User: The target is the bacterial molybdopterin synthase sulfur carrier subunit.

Target sequence: MTASRQVPVAAGTSITVRFRFFARYAELLGKNESSVTLKAPATVADAVRALRERVPGAQALPEHPLVALNREHVLYDRPVSDGDELALLPPLAGG

Starting minibinder: GELTVNGIHLTLTRSPYEEEDDDGTKPYYLYLLWIEKGGKEFAYAFFIPQSISVDDSNLIVLDIIKSILESKGIDTDNISDELLDLIKKAQ

Predicted starting complex, target first:
């Protein structure tokens, strides 16, 4: 089995980061997923900024949505790799 | 932590999180719950104050997870021990 997500890419290489949207974020955007292309090296912050700048309607998202990578919460300085999938999860309303 | 039960796959993680409100910065634990059933995936995020004891927080999180699963038509009567174990593994 090839572990392509573990292989570093060369600096300046174009990478694709995918997004999944859940709950009210999916409703707000009218779709469950999107993607952006970035130059390596890149972080979660770079990916979210690209999403908000390039995907129609994404500016209605919070400035700093909760982000999960591999189903774990990640901070905005976390590096991203080609093919990574970032999930944006709104907190439950009213607890 | 992960749990597969009754054809349902659950993933639960916990991480520290700070949130600002009118009274300043408050420390929380952020829980992420992932549910996979029938090829469909659902994900939820919720906060528990760090001031709550571990034992009390486990029971509160258990109630939240049960409520979410029941809202999806999943009977939780026979899996409470498994859910509690999942919660403890997230810590």
């Amino acid at each position: 089995m090839t572990a392509s997500r573990q292989v570093p890419v060369a600096a300046g290489t174009s990478i694709t980061v995918r997004f999944r949207f859940f709950a009210r974020y999916a409703e707000l955007l009218g779709k469950n997923e999107s993607s952006v292309t970035l130059k390596a090296p890149a972080t979660v912050a770079d990916a979210v900024r690209a999403l908000r700048e390039r995907v129609p309607g994404a500016q209605a998202l919070p400035e700093h949505p909760l982000v999960a990578l591999n189903r774990e919460h990640v901070l905005y300085d976390r590096p991203v790799s080609d093919g990574d999938e970032l999930a944006l999860l709104p907190p439950l309303a009213g607890g | 932590g992960e749990l597969t039960v009754n054809g349902i796959h659950l993933t639960l993680t916990r991480s520290p999180y700070e949130e600002e409100d009118d009274d300043g910065t408050k420390p929380y634990y952020l829980y992420l719950l992932w549910i996979e059933k029938g090829g469909k995936e659902f994900a939820y995020a919720f906060f528990i104050p760090q001031s709550i004891s571990v034992d009390d927080s486990n029971l509160i999180v258990l109630d939240i997870i049960k409520s979410i699963l029941e809202s999806k038509g999943i009977d939780t009567d026979n899996i409470s021990d498994e859910l509690l174990d999942l919660i403890k593994k997230a810590q």

Advisor: Every structure and every effect on binding described here is predicted by computation, not measured.

User: The first candidate changes the binder's T to G at position 13, F to L at 42 and F to Y at 46. How does that affect binding?

Advisor: It sharply erodes predicted binding. The binder shifts, and Y46 lies against the target's L66, L89, P90 and P91, whereas F46 rests on L92. Binder L42 reaches the target's R71, but G13 makes no stable contact and T11 loses its hydrogen bond to R71. The new contacts apparently cannot make up for the disturbed arrangement.

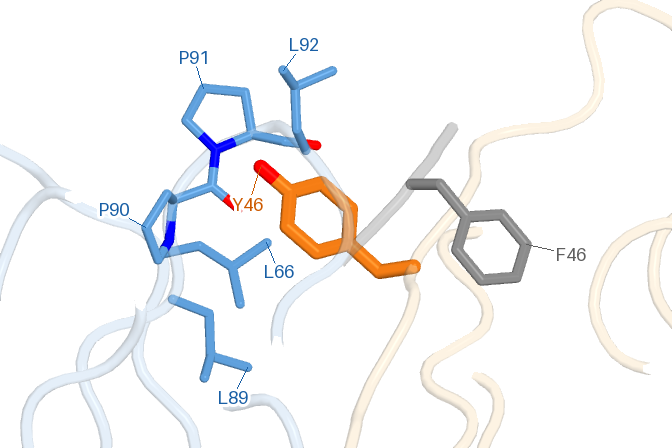
F to Y at position 46 near target L66 and L89 to L92, with the old side chain gray, the new one orange and target residues blue. These views use one predicted model apiece and draw its polar contacts as dashes; a bond that most other predictions lack is treated as absent in the text.

User: How does L to Y at position 32, with E to W at 41 and F to M at 46, compare with the starting design?

Advisor: Its predicted affinity falls far short. In the starting design, L32 sits against the target's E72 and H73, and E41 forms salt bridges with its R20 and R71. The two large rings may be hard to accommodate, but the candidate has no reliable placement to show that.

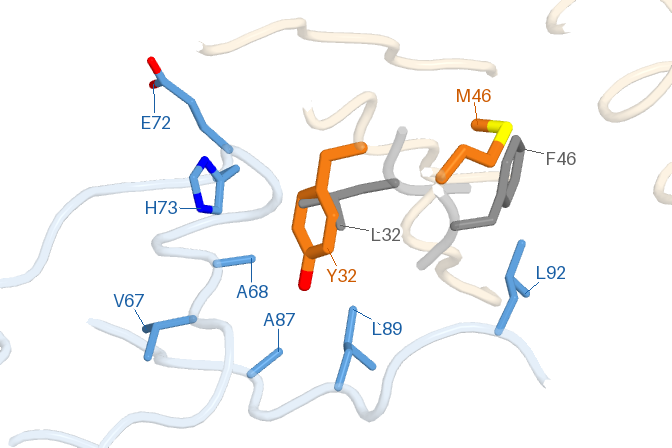
L to Y at position 32 and F to M at 46, with target residues including E72, H73 and L92.

User: Is T to S at position 13, E to Q at 41 and A to R at 43 better, worse or a tie?

Advisor: Much worse, as predicted, with no trustworthy binding arrangement. The binder's small A43 normally nestles against the target's F22 and L89, a greasy spot likely to resist a long, charged arginine. Glutamine also removes the charge at 41, while the original T13 only grazes the target.

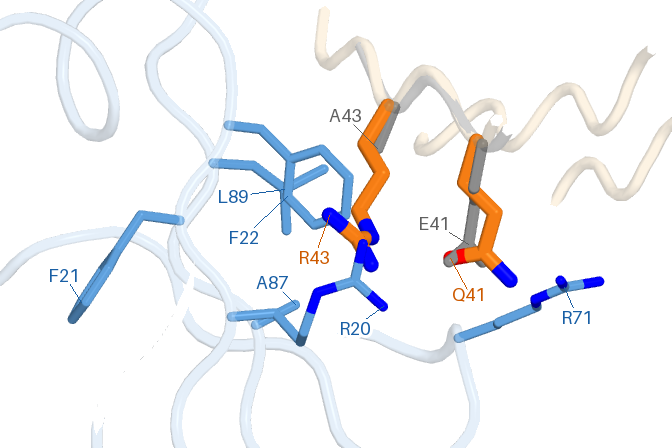
A to R at position 43 and E to Q at 41, overlaid on the earlier pose near target R20, F22, R71 and L89.

User: Does H to Y at position 9, A to M at 45 and F to L at 46 hurt or help?

Advisor: It hurts predicted binding badly, and the binder's placement becomes uncertain. Binder H9 hardly meets the target, but A45 makes a backbone-to-backbone hydrogen bond with the target's L92, and F46 leans on that same leucine. Reshaping both neighbors could unsettle this close approach.

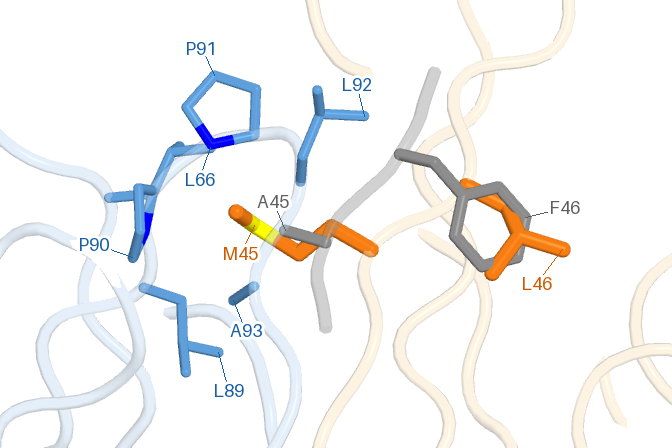
A to M at position 45 and F to L at 46, beside the target's L89 to A93.

User: Would E to Y at position 41 and A to V at 43 disrupt binding?

Advisor: Yes, severely, according to the prediction. Y41 rests on the target's R71 in place of the two salt bridges. V43 still touches the target's F22 and L89, but L89 now meets the binder's L32 and no longer its W34. The branched valine may disturb the packing, though its effect can't be separated from tyrosine's.

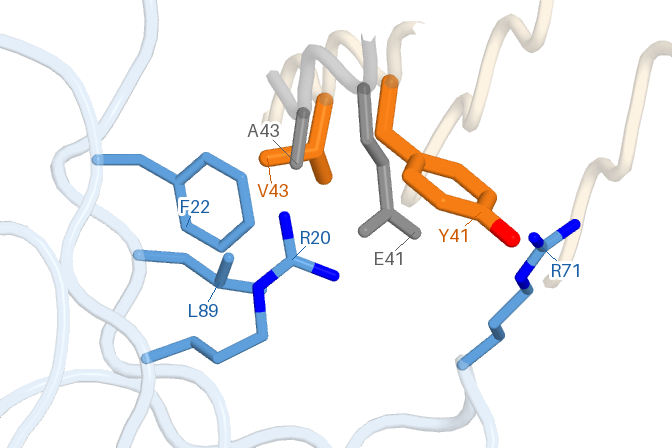
E to Y at position 41 and A to V at 43, with target R20, F22, R71 and L89.

User: What does A to V at position 43 do alongside F to M at 46?

Advisor: It greatly weakens modelled binding. V43 again keeps the target's F22 and L89, and binder L32 again picks up L89, but M46 lets go of the target's L92. Two poor candidates now share V43, which casts suspicion on it without isolating it.

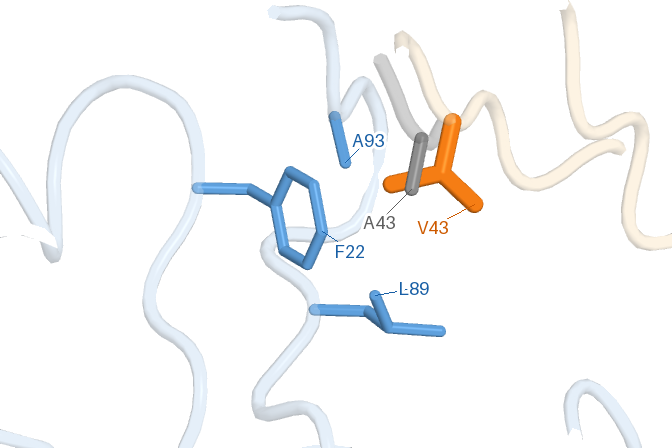
A to V at position 43, with target F22, L89 and A93.

User: How does L to K at position 32 with A to Q at 45 measure up?

Advisor: It is predicted to fall well below the best design so far, still the starting one. No dependable complex emerges. Lysine might seem a partner for the target's E72, but both replacements put long, polar side chains near the hydrophobic surface around its L66 and L89, where shedding water could be costly.

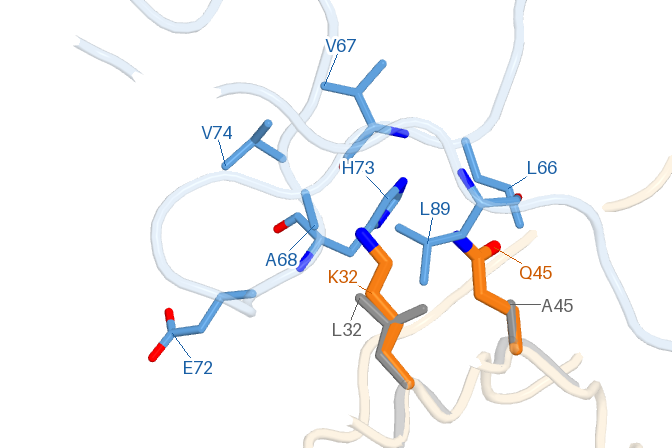
A to Q at position 45 and L to K at 32, overlaid on the earlier pose near target L66, E72, H73 and L89.

User: Better, worse or a tie for A to R at position 45, F to Y at 46 and I to N at 68?

Advisor: Far worse in the prediction. R45 stretches over the target's L66 and L89 to P91, hydrogen bonding to the backbone of L89 and P90. However, the backbone bond to the target's L92 disappears, and binder Y46 and N68 both lose hold of that leucine. Giving up three links to L92 plausibly outweighs what arginine adds.

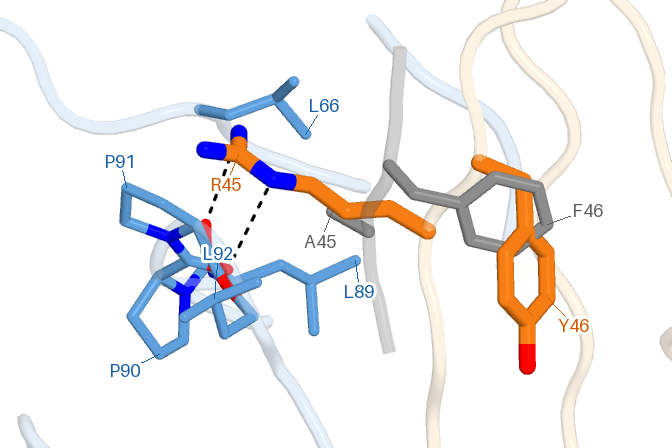
A to R at position 45 and F to Y at 46, with target L66 and L89 to L92.

User: Does L to Y at position 30, L to V at 32 and A to L at 45 help or hurt?

Advisor: It is expected to hurt a great deal, and no convincing pose is found. The binder's two original leucines together cover the target's L66, E72 and H73. These replacements stay largely hydrophobic, so shape may be the problem, with more bulk at 30 and 45 and less reach at 32.

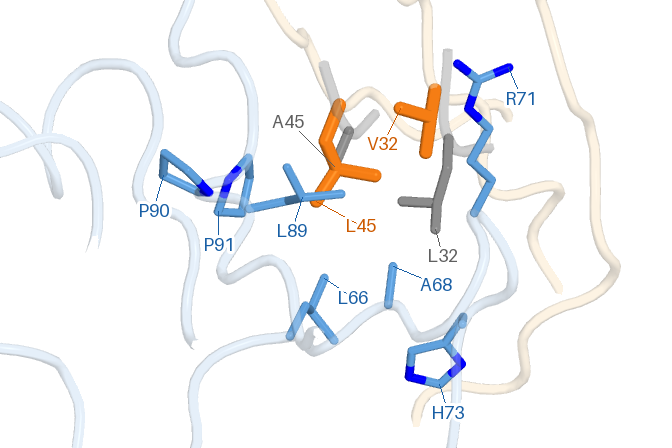
A to L at position 45 and L to V at 32, with target residues including L66, H73 and L89.

User: Would Y to R at position 17, W to Q at 34 and A to M at 43 disrupt binding?

Advisor: Yes, predicted binding suffers heavily, and the pose is unresolved. Binder Y17 normally lies on the target's L66 and H73, while W34 spans its F22, R71, A87 and L89. Flexible polar side chains probably can't substitute for those broad rings, and methionine may crowd position 43.

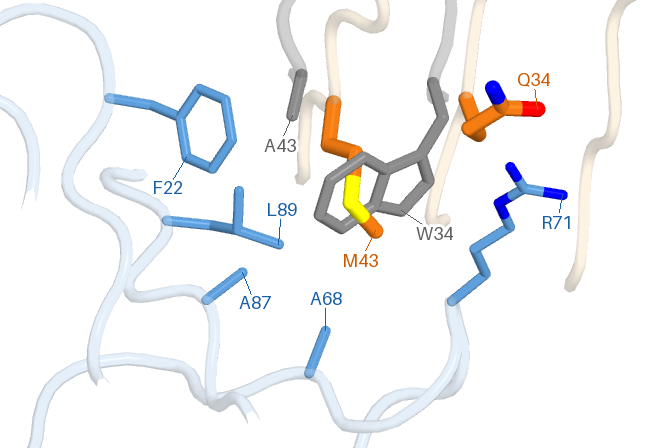
A to M at position 43 and W to Q at 34, with target F22, A68, R71, A87 and L89.

User: How do Y to F at position 17, L to I at 30 and A to I at 45 change binding?

Advisor: They erode it steeply in the prediction. I45 keeps the backbone bond to the target's L92 and adds contact with L66, L89 and P91. But binder F17 and I30 both leave L66, and W34 and A43 leave L89. The larger residue at 45 may be displacing its neighbors.

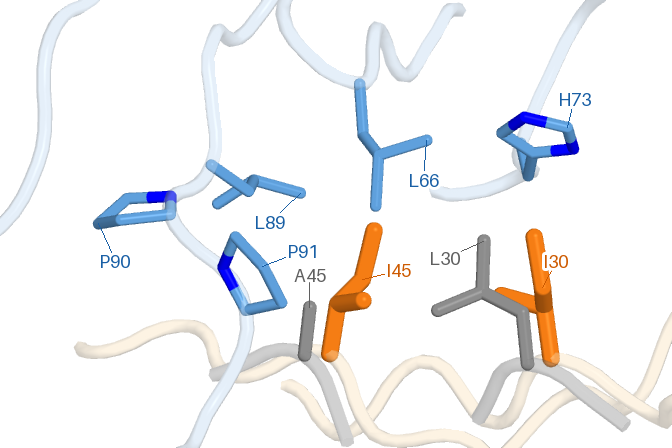
A to I at position 45 and L to I at 30, with target L66, H73 and L89 to P91.

User: Where does S to A at position 15, F to I at 46 and F to Y at 47 stand?

Advisor: Far behind the best design so far in predicted affinity. I46 still meets the target's L92, and Y47 its L66 and P91. Position 15 loses a faint touch on the target's H73, and binder Y17 slips off L66. These small differences don't explain so large a drop.

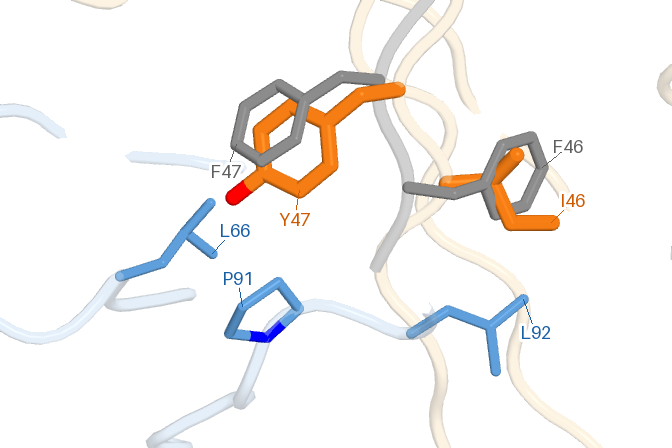
F to Y at position 47 and F to I at 46, with target L66, P91 and L92.

User: How would you rate T to H at position 11, E to V at 41 and Y to F at 44?

Advisor: Better in predicted binding, so it becomes the best design so far. H11 stays against the target's R71 without threonine's hydrogen bond, V41 gives up both salt bridges, and F44 trades the target's L92 for a light touch on L89. Binder E36 newly meets R71. The contacts don't readily explain the gain, but the salt bridges from 41 appear dispensable. Exposed ion pairs often contribute little, and valine suits a strand.

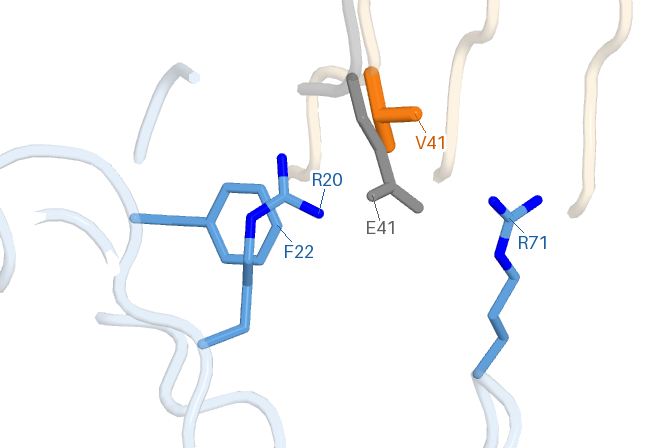
E to V at position 41, with target R20, F22 and R71.

User: On that new design, does T to S at position 13 with L to M at 32 hurt or help?

Advisor: It helps predicted binding, and both replacements carry forward. M32 keeps the target's H73 and exchanges E72 for the nonpolar A68 and L89. S13 only brushes the target, as threonine does, while binder H11 gains a hydrogen bond to E72. Slender, flexible methionine may fit where tyrosine, lysine and valine do not, although none is tried alone.

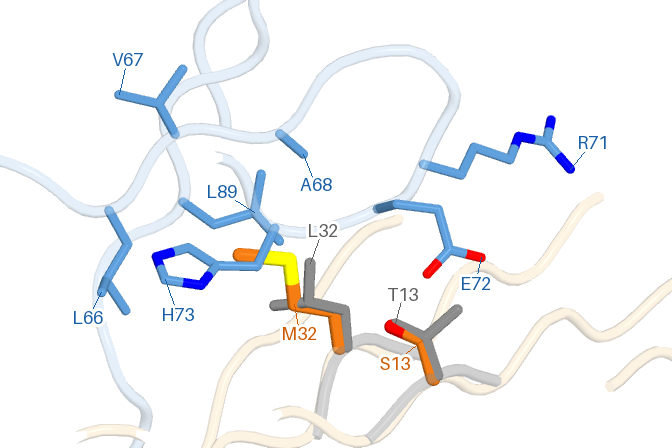
L to M at position 32 and T to S at 13, with target residues including A68, E72, H73 and L89.

User: Would adding E to W at position 2, E to R at 19 and W to F at 34 disrupt binding?

Advisor: No, it enhances predicted binding, giving a new best design so far. F34 keeps tryptophan's four target partners and adds A68. It can't make the hydrogen bond that W34 has in the preceding design, to the backbone of the target's R71, but binder S13 now supplies one as H11 loses its bond to E72. Where neither glutamate has a lasting contact, W2 lies against R71 and R19 skims the target's G95. Both the smaller ring and the extra cover on R71 could contribute.

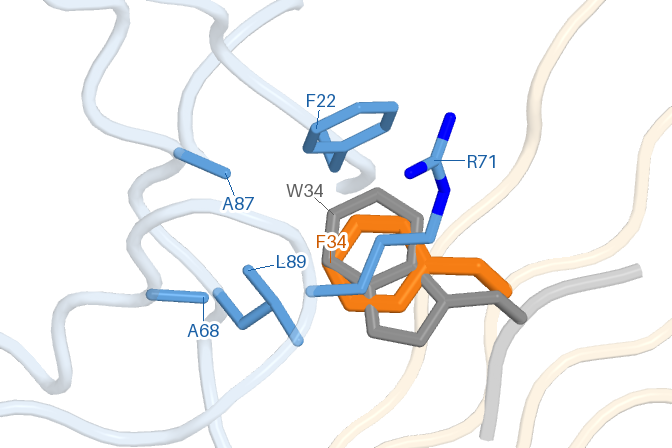
W to F at position 34, with target F22, A68, R71, A87 and L89.

User: From there, what do S to L at position 15, A to L at 43 and F to Y at 46 do?

Advisor: They cut predicted binding drastically and leave no credible pose, so none is kept. Binder S15 has only marginal contact with the target's H73. The likelier trouble is extra bulk at 43, against the target's F22 and L89, or the altered ring at 46, beside its L92.

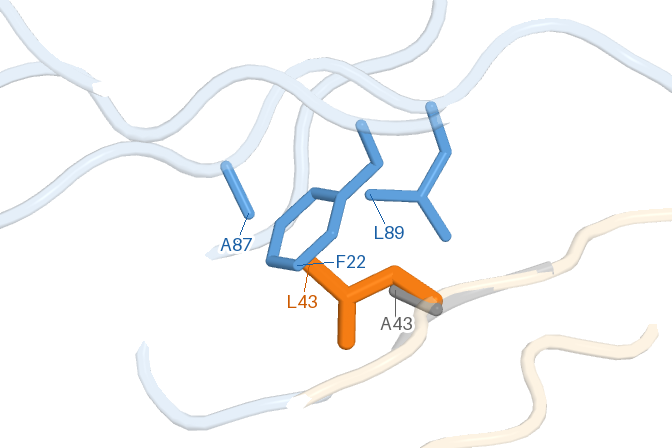
A to L at position 43, overlaid on the earlier pose near target F22, A87 and L89.

User: Which design is best overall, and what does this target want?

Advisor: The best carries W2, H11, S13, R19, M32, F34, V41 and F44. It is predicted to bind far better than the start, with a confidently modelled interface.

Final sequence: GWLTVNGIHLHLSRSPYEREDDDGTKPYYLYMLFIEKGGKVFAFAFFIPQSISVDDSNLIVLDIIKSILESKGIDTDNISDELLDLIKKAQ

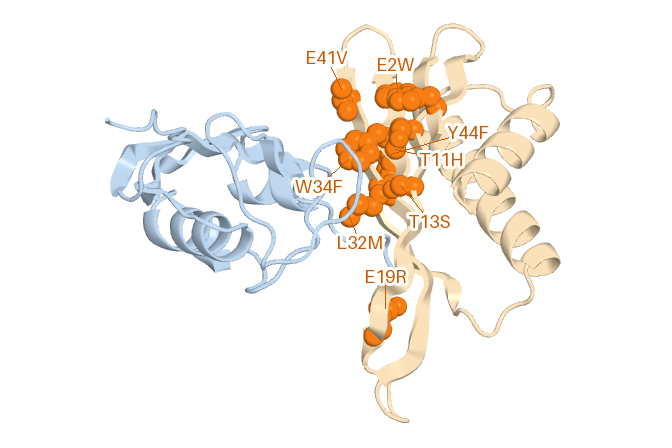
The whole final complex, with the target pale blue, the binder pale orange and side chains that differ from the start as orange spheres.

The predictions favor closely fitted hydrophobic side chains over the target's F22, A68, A87 and L89, here the binder's flexible M32, aromatic F34 and small A43 and V41. Binder Y17, L30 and F47 cover the target's L66 and nearby H73 or P91. The target's L92 is held by binder F44, F46 and I68 and by the backbone of A45. Its R71 suits a mixed setting, with binder W2 and H11 alongside it, a salt bridge from E36 and a hydrogen bond from S13 to its backbone.

They disfavor enlarging the alanines at 43 and 45, replacing F46, or putting long polar side chains on the hydrophobic patch. Every such candidate fares much worse, even when it adds contacts. Because the replacements always come in groups, these preferences are inferred from recurring patterns.